Substitutions in a minibinder against a YbjN domain-containing protein

The target is a YbjN domain-containing protein from Sphingomonas parva.

Target sequence: MIFATALFAWLTLAGTPDAREEAIRSTQGDVEGYAYDTNVGLRRNGVTWGIVDAVGAGRCRTKFLLEEDHAVTVDWSAVTGVRGVKYEVELLARKPADTVAFELDLEDQARNFGEVFAYLVDACRG

Starting binder sequence: MDIFEKVEEFFEKHPETSERVDEWKDRMVRILAKLEAEDDEEEAEDIAMTASFILAKLKYLVKKEEEA

Modelled complex:
């Protein structure tokens, strides 16, 4: 009884590491690090704010801290597309007014953000 | 107060800062040099906006390190 119960519980734990969930958590961490280490702006409704940091706001949610104590939370599972052009990465939404754009100083920074965002959006939808 | 005056005030108030903050101070010095050299008014406005974001980051980093 005790041995079989412990073995079943052990096999359940050992057999179920969710690689996707670990990848989501790790990638959210990368987004947080990039936002902290990079000069990046966030544009919403025609207004651009400097990003000063980012923190996790739960599974598939990132809270971007902006200048003047403003904040924007992105729910990666609600993003309908990621579009990169030159120095910008747009996170598309069902309502166009909910679209946000990230503005970077360098094209390779925008490409890197776009790749990380696209991975996270794809992983969070599934 | 213009961005040069704001940055000067910040540097005077925080003369001794961590290595992390010093990296961002160096970025600020380079951006301000670029701003002074820019003749195109529209580009200068974009550079000034970049400088304002760096200043916001500097203020955030100092506050965060003081709270740690």
């Amino acid at each position: 009884m005790i041995f079989a119960t412990a073995l079943f519980a052990w096999l359940t734990l050992a057999g179920t590491p969710d690689a996707r969930e670990e990848a989501i958590r790790s990638t959210q961490g990368d987004v947080e690090g990039y936002a902290y280490d990079t000069n990046v702006g966030l544009r919403r409704n025609g207004v651009t704010w400097g990003i000063v940091d980012a923190v996790g706001a739960g599974r598939c949610r990132t809270k971007f801290l902006l200048e003047e104590d403003h904040a924007v939370t992105v729910d990666w599972s609600a993003v309908t597309g990621v579009r990169g052009v030159k120095y910008e990465v747009e996170l598309l939404a069902r309502k166009p007014a909910d679209t946000v754009a990230f503005e970077l100083d360098l094209e390779d920074q925008a490409r890197n953000f776009g790749e990380v965002f696209a991975y996270l959006v794809d992983a969070c939808r599934g | 107060m213009d961005i040069f005056e704001k940055v000067e005030e910040f540097f005077e108030k925080h003369p001794e800062t961590s290595e992390r903050v010093d990296e961002w101070k160096d970025r600020m010095v380079r951006i301000l040099a670029k701003l002074e050299a820019e003749d195109d008014e529209e580009e200068a406005e974009d550079i000034a906006m970049t400088a304002s974001f760096i200043l916001a980051k500097l203020k955030y980093l100092v506050k965060k390190e003081e709270e740690a």

All structures here are computed, and every effect on binding is predicted from them rather than measured.

The first step puts leucine in place of Trp24 and methionine in place of Tyr60 in the binder, and is predicted to weaken binding greatly. Trp24, on the binder's second helix, lies against target Asp37, Thr38 and Asn39. Tyr60, on the third, covers target Val52, Asp53 and Leu65 and hydrogen-bonds to that aspartate. The variant has no reliable placement, possibly because both rings and the hydroxyl are gone. The starting design remains the running best.

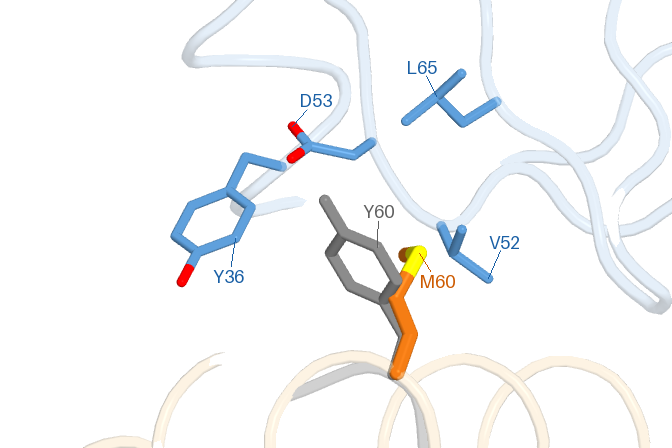
Methionine in place of binder Tyr60, overlaid on the earlier pose near target Tyr36, Val52, Asp53 and Leu65, with the old side chain gray, the new orange and target residues blue. Here and below, any dashes link polar atoms that lie close in one sampled model; the discussion ignores those that don't recur across predictions.

Phenylalanine in place of Ile54, with histidine in place of Tyr60, gives a large predicted loss. Binder Ile54 touches target Asn39, where a rigid ring may fit poorly, and histidine may be too short to reach target Asp53 as tyrosine does. The modelled complex is too uncertain to confirm either idea.

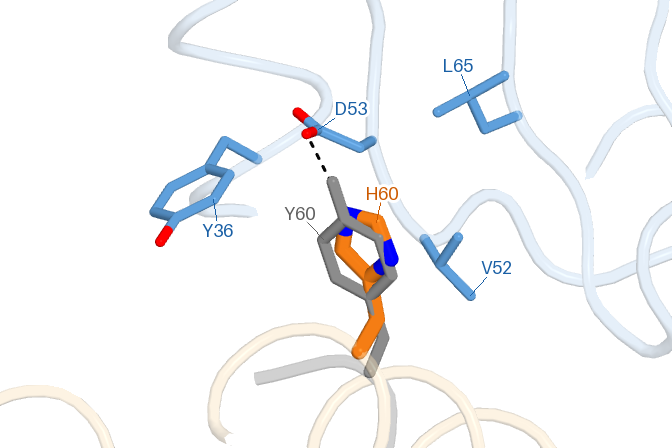
Histidine in place of binder Tyr60, near target Val52, Asp53 and Leu65.

Next come histidine in place of Trp24 and leucine in place of Lys64, and predicted binding falls sharply. Binder Lys64 forms a salt bridge with target Asp53, which uncharged leucine cannot do, while histidine offers less surface than tryptophan. Either could matter, but no dependable pose emerges.

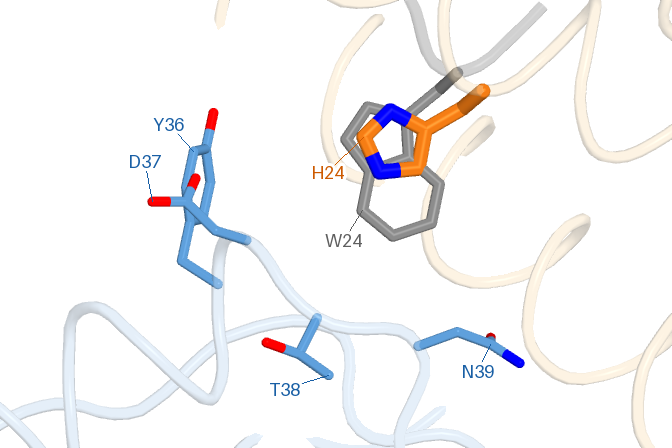
Histidine in place of binder Trp24, near target Asp37, Thr38 and Asn39.

With glutamate in place of Arg27 and aspartate in place of Phe53, binding is predicted to weaken markedly. Binder Arg27 hydrogen-bonds to the backbone of target Asp37, and binder Phe53 rests on the target's strands at Gly41, Thr48, Trp49 and Gly50. The new contacts are unresolved, but glutamate lacks arginine's donor groups, and burying aspartate against those strands would probably be costly.

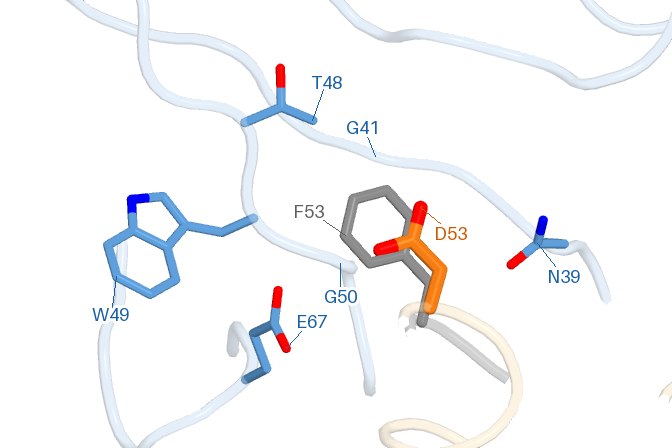
Aspartate in place of binder Phe53, near target Gly41, Thr48, Trp49 and Gly50.

Serine in place of both Phe53 and Lys57 brings a large predicted loss. Binder Lys57 lies along target Val52 and hydrogen-bonds to the backbone of target Ala35, Tyr36 and Val52, a natural role for an ammonium group on a long, flexible arm. Serine is probably too short for this and too small to replace the ring. The variant cannot be placed with confidence.

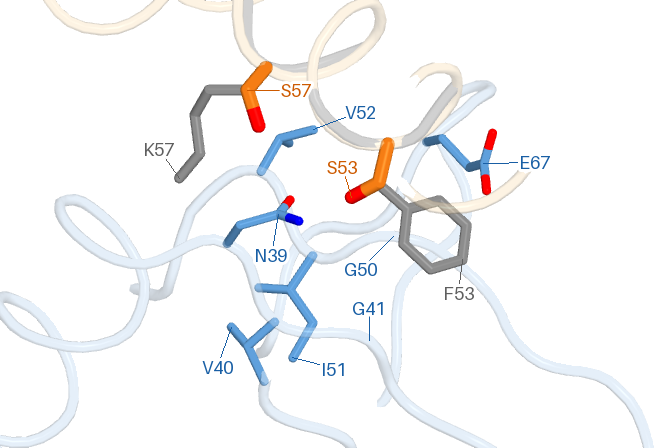
Serine in place of binder Phe53 and Lys57, overlaid on the earlier pose near target Gly41, Gly50 and Val52.

The sixth step, tyrosine in place of Arg27 and arginine in place of Tyr60, is predicted to weaken binding greatly. Binder Tyr27 bonds to target Asp105 instead of the Asp37 backbone. Binder Arg60 forms a salt bridge with target Asp53 and still touches target Val52, but loses target Leu65. Binder Lys57 trades its bond to the target backbone at Val52 for bonds at Thr38 and Ile51, and binder Lys64 meets target Tyr36. The new contacts apparently do not make up for the original arrangement, though they reveal no single cause.

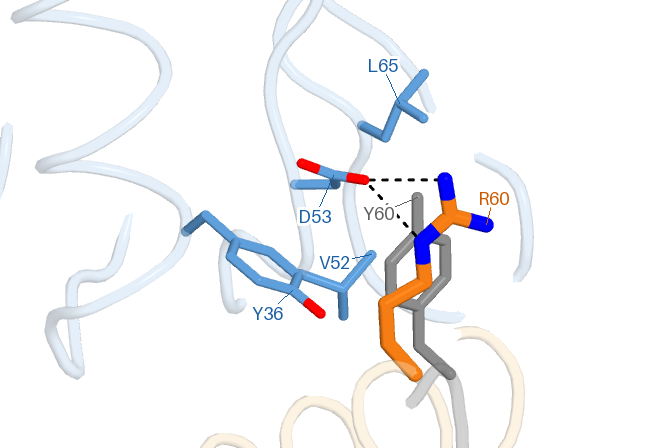
Arginine in place of binder Tyr60, near target Val52, Asp53 and Leu65.

Tyrosine in place of His14 and isoleucine in place of Phe53 produce a steep predicted loss and leave the pose uncertain. Binder His14 sits in a loop without steady target contact, so suspicion falls on position 53. Branched isoleucine may cover the target's glycines less well than a flat ring, although an effect of the loop substitution cannot be excluded.

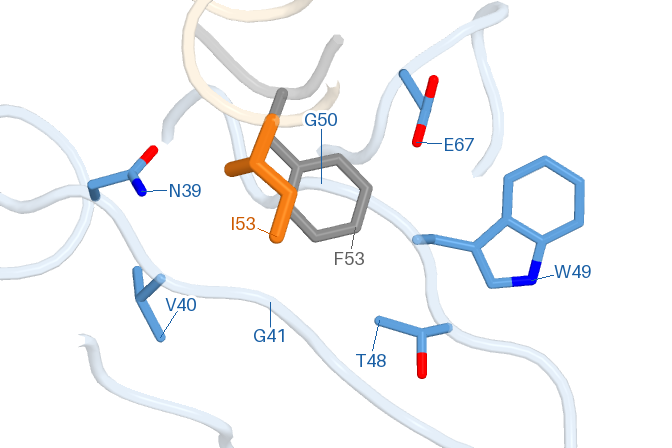
Isoleucine in place of binder Phe53, near target Gly41, Thr48 and Gly50.

When tyrosine in place of Arg27 accompanies aspartate in place of Lys57, predicted binding is far weaker. Both original side chains donate hydrogen bonds to the target's backbone. No trustworthy pose results, but a carboxylate would be expected to repel the carbonyl oxygens that welcome lysine.

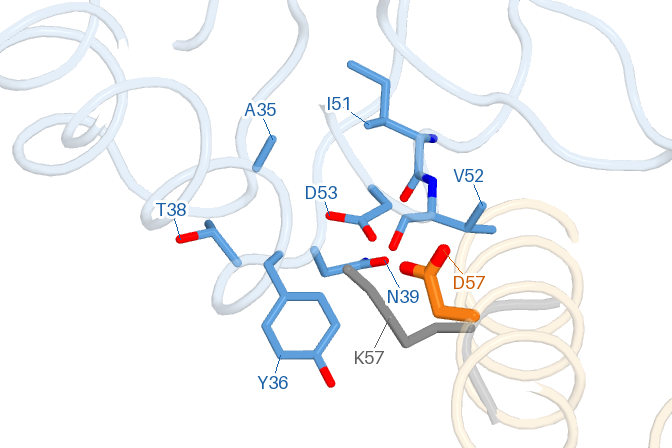
Aspartate in place of binder Lys57, overlaid on the earlier pose near target Ala35, Tyr36 and Val52.

Tyrosine in place of Arg27, now with arginine in place of Lys57, also gives a large predicted loss, and its contacts cannot be read. Keeping the positive charge at binder position 57 is therefore not enough in this pairing. Arginine's broad, flat tip may fit the target backbone poorly, or losing binder Arg27 may itself be responsible.

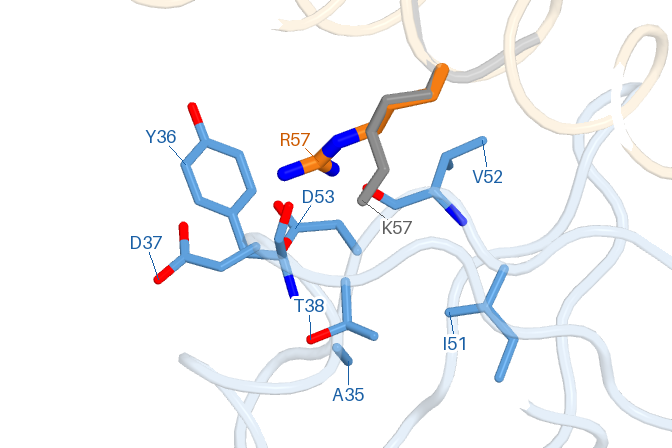
Arginine in place of binder Lys57, overlaid on the earlier pose near target Ala35, Tyr36 and Val52.

Asparagine in place of Arg27 and phenylalanine in place of Lys57 are predicted to weaken binding severely. The complex is poorly defined. Asparagine may fall short of target Asp37, and a phenyl ring cannot supply lysine's hydrogen bonds.

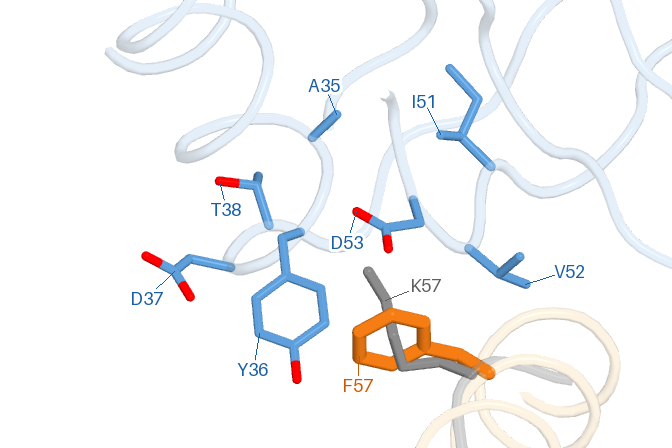
Phenylalanine in place of binder Lys57, overlaid on the earlier pose near target Ala35, Tyr36 and Val52.

Alanine in place of Glu43 and arginine in place of Lys59 leave predicted binding essentially unchanged. Both positions are on the binder's third helix, but neither makes lasting contact with the target before or after, which probably explains the tolerance. The substitutions are not kept, and the starting design is still the running best.

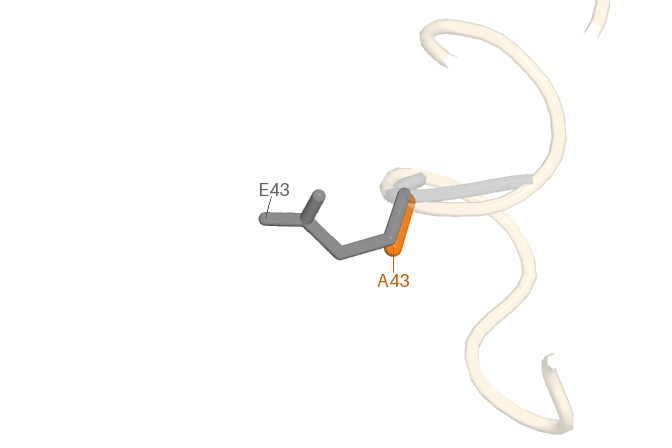
Alanine in place of binder Glu43, with no target residue close enough to draw.

The twelfth step puts leucine in place of Arg20 and arginine in place of Tyr60, for a large predicted loss. Arg20, on the binder's second helix, leans on target Tyr36 and forms a salt bridge with target Asp37. Leucine cannot keep that bridge, and arginine may replace tyrosine's packing poorly, though the variant's position on the target is unsettled.

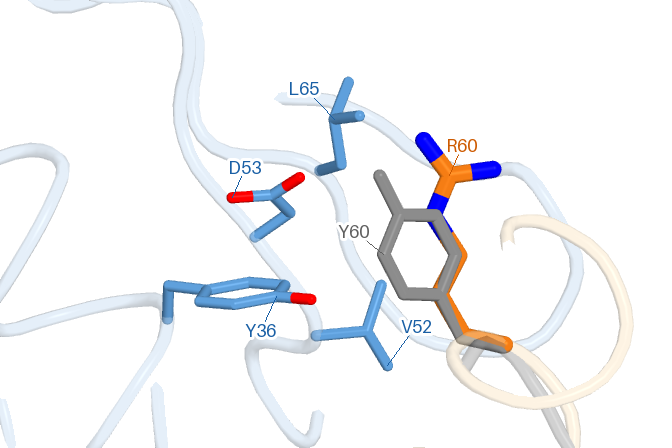
Arginine in place of binder Tyr60, overlaid on the earlier pose near target Val52, Asp53 and Leu65.

With tyrosine in place of Phe53 and leucine in place of Tyr60, predicted binding drops steeply and no clear pose remains. The added hydroxyl may be hard to bury against the target's strands, while leucine forfeits the hydrogen bond to target Asp53. The step does not separate these possibilities.

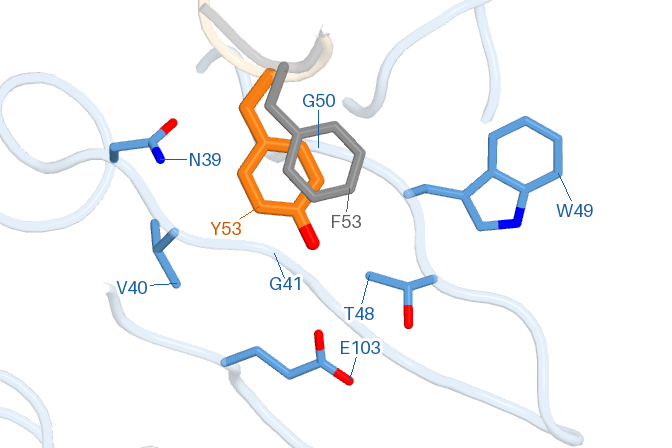
Tyrosine in place of binder Phe53, near target Gly41, Thr48, Gly50 and Glu103.

Valine in place of Ala56 and glutamate in place of Lys57 lead to a large predicted loss. Binder Ala56 only grazes target Val52 and Glu67. Valine might crowd them, but reversing the charge that faces the target's backbone carbonyls seems the likelier cause. There is no reliable structure to decide.

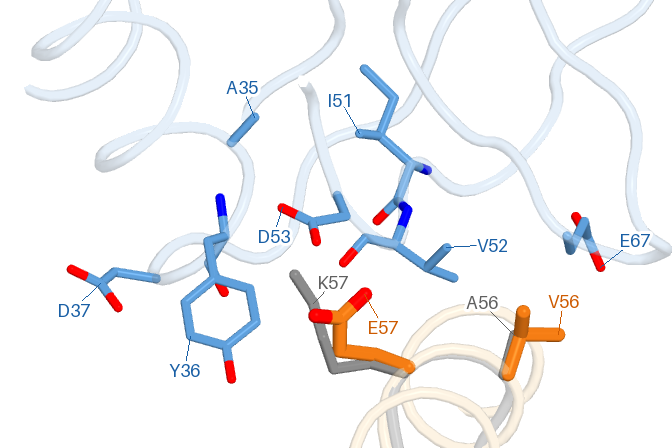
Valine in place of binder Ala56 and glutamate in place of Lys57, overlaid on the earlier pose near target Tyr36, Val52 and Glu67.

Proline in place of Lys57, together with asparagine in place of Leu61, is predicted to weaken binding greatly. Binder Leu61 offers a nonpolar surface to target Tyr36, which polar asparagine would probably match poorly. Proline removes lysine's hydrogen bonds and may kink the helix, although the resulting interface is undetermined.

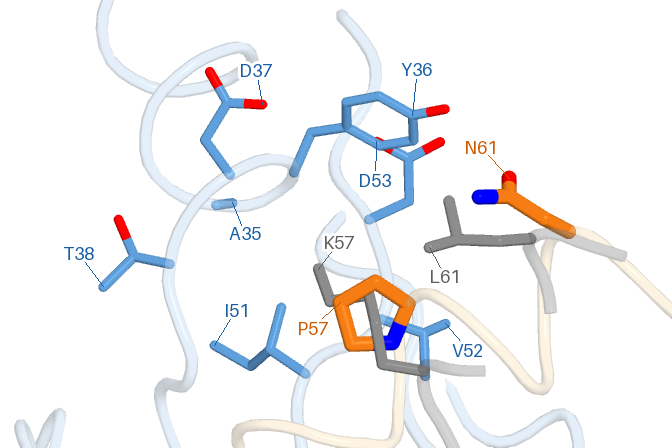
Proline in place of binder Lys57 and asparagine in place of Leu61, overlaid on the earlier pose near target Ala35, Tyr36 and Val52.

For arginine in place of Lys57 and tryptophan in place of Tyr60, the predicted loss is again large, and the pose is in doubt. Charge and aromatic character are both preserved, which suggests that size and hydrogen-bond geometry matter around target Val52 and Asp53.

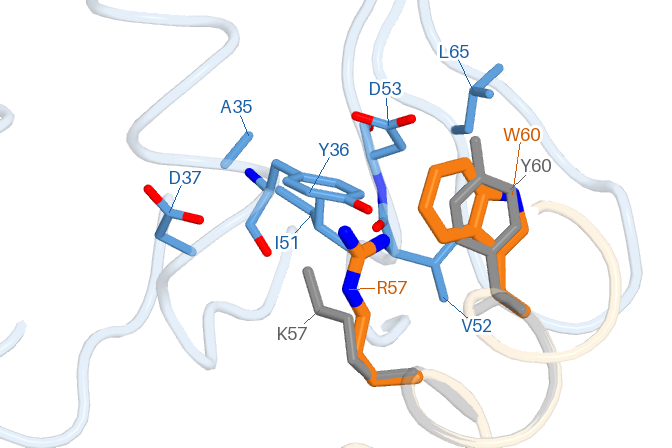
Arginine in place of binder Lys57 and tryptophan in place of Tyr60, overlaid on the earlier pose near target Tyr36, Val52, Asp53 and Leu65.

Threonine in place of Trp24 and tryptophan in place of Thr50 leave predicted binding about level. Binder Thr24 loses the old contacts with target Asp37, Thr38 and Asn39. On the third helix, where Thr50 merely brushes target Asn39 and Asp105, Trp50 spreads over target Asn39, Val40, Glu103, Leu104 and Asp105, and its backbone hydrogen-bonds to that asparagine. Packing gained at one site plausibly offsets packing lost at the other. Neither substitution is carried forward.

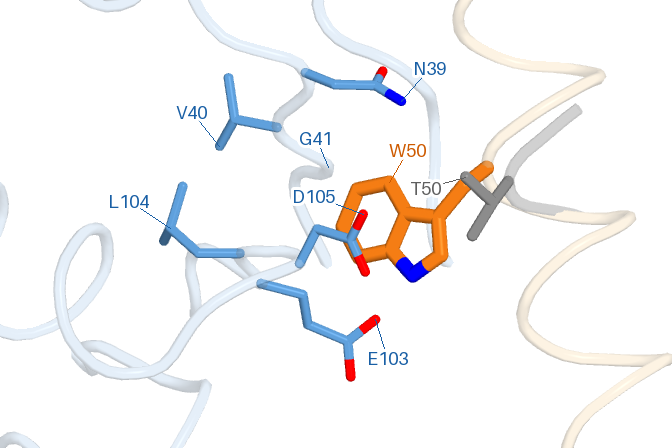
Tryptophan in place of binder Thr50, near target Asn39, Val40, Glu103, Leu104 and Asp105.

Glutamine in place of Met28 and tryptophan in place of Phe53 are predicted to strengthen binding. Position 28, on the binder's second helix, has no steady target contact in either form. Binder Trp53 keeps contact with target Gly41, Thr48 and Gly50, gives up target Trp49 and reaches target Asn39 and Val40, while binder Ala56 settles against target Glu67. Glycines leave a strand's surface open, and the broader ring probably covers it better, though its effect is not isolated. This variant becomes the running best.

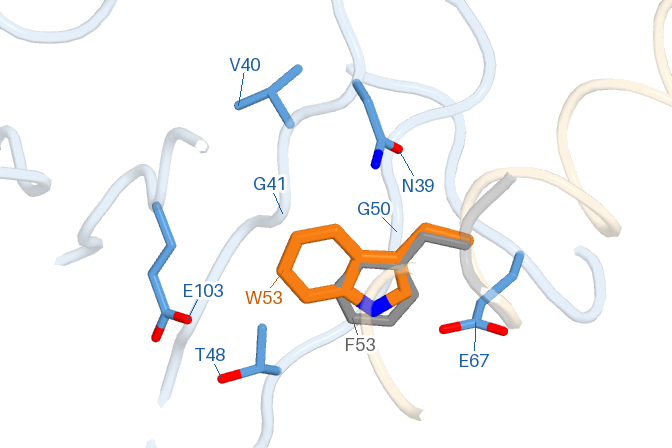
Tryptophan in place of binder Phe53, near target Asn39, Val40, Gly41, Thr48 and Gly50.

On that design, serine in place of Thr50 and arginine in place of Lys63 give a large predicted gain. Where threonine makes only glancing contact, binder Ser50 hydrogen-bonds to target Asn39 and Asp105, and also bonds to the asparagine through its own backbone. Losing the methyl group may let the hydroxyl approach more closely. Binder Arg63 forms a salt bridge with target Asp69, whereas lysine has no steady partner there. Binder Met49 now meets target Thr48, and binder Ala56 loses target Glu67. Either substitution or both may account for the gain, and both are kept.

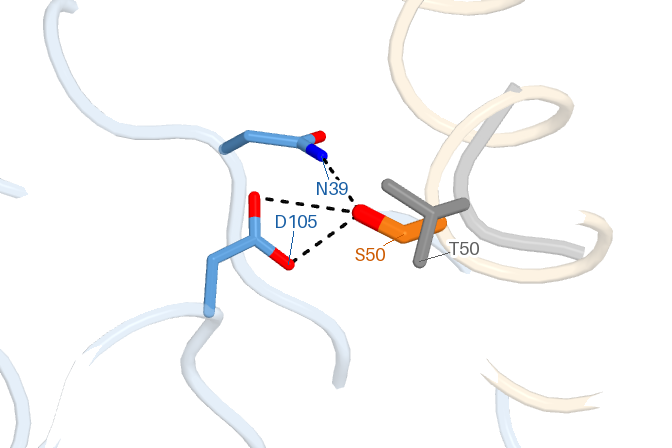
Serine in place of binder Thr50, near target Asn39 and Asp105.

The best design overall thus carries Gln28, Ser50, Trp53 and Arg63. Its interface is modelled with confidence, and it is predicted to bind far more strongly than the starting design.

Final binder sequence: MDIFEKVEEFFEKHPETSERVDEWKDRQVRILAKLEAEDDEEEAEDIAMSASWILAKLKYLVRKEEEA

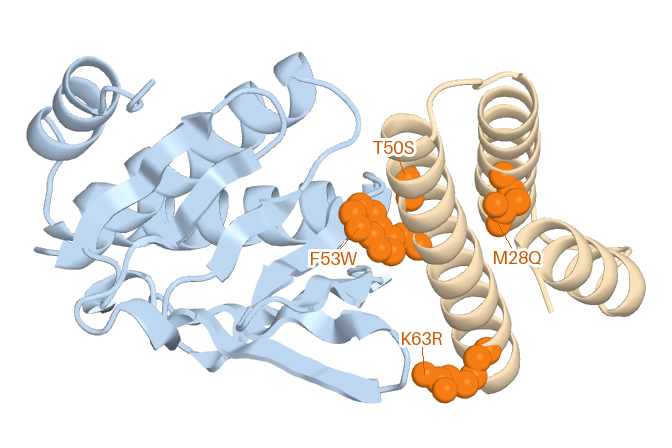
The whole final complex, with the target pale blue, the binder pale orange and the side chains that differ from the start as orange spheres.

The predictions favor a binder whose third helix combines flat rings with well-placed polar groups. Position 53 suits a broad aromatic side chain, tryptophan in the best design, over target Gly41, Thr48 and Gly50. Position 57 suits lysine, bonded to the target backbone at Ala35, Tyr36 and Val52, and position 60 suits tyrosine, which both covers target Val52 and bonds to target Asp53. Around this center, the favored design has a small hydroxyl side chain at 50 for target Asn39 and Asp105, positive charges at 63 and 64 for target Asp69 and Asp53, and nonpolar packing from binder Met49, Ile54 and Leu61. From the second helix, binder Arg20, Trp24 and Arg27 hold the target stretch from Asp37 to Asn39.

The predictions disfavor designs with small, acidic or branched residues at binder position 53, and every tested design that replaces binder Arg27, Lys57 or Tyr60, even with similar chemistry. Because the substitutions come in pairs, these warnings apply most firmly to the combinations tried. The predicted gains come with keeping the existing hydrogen bonds and salt bridges, enlarging the central ring and adding polar contacts on either side of it.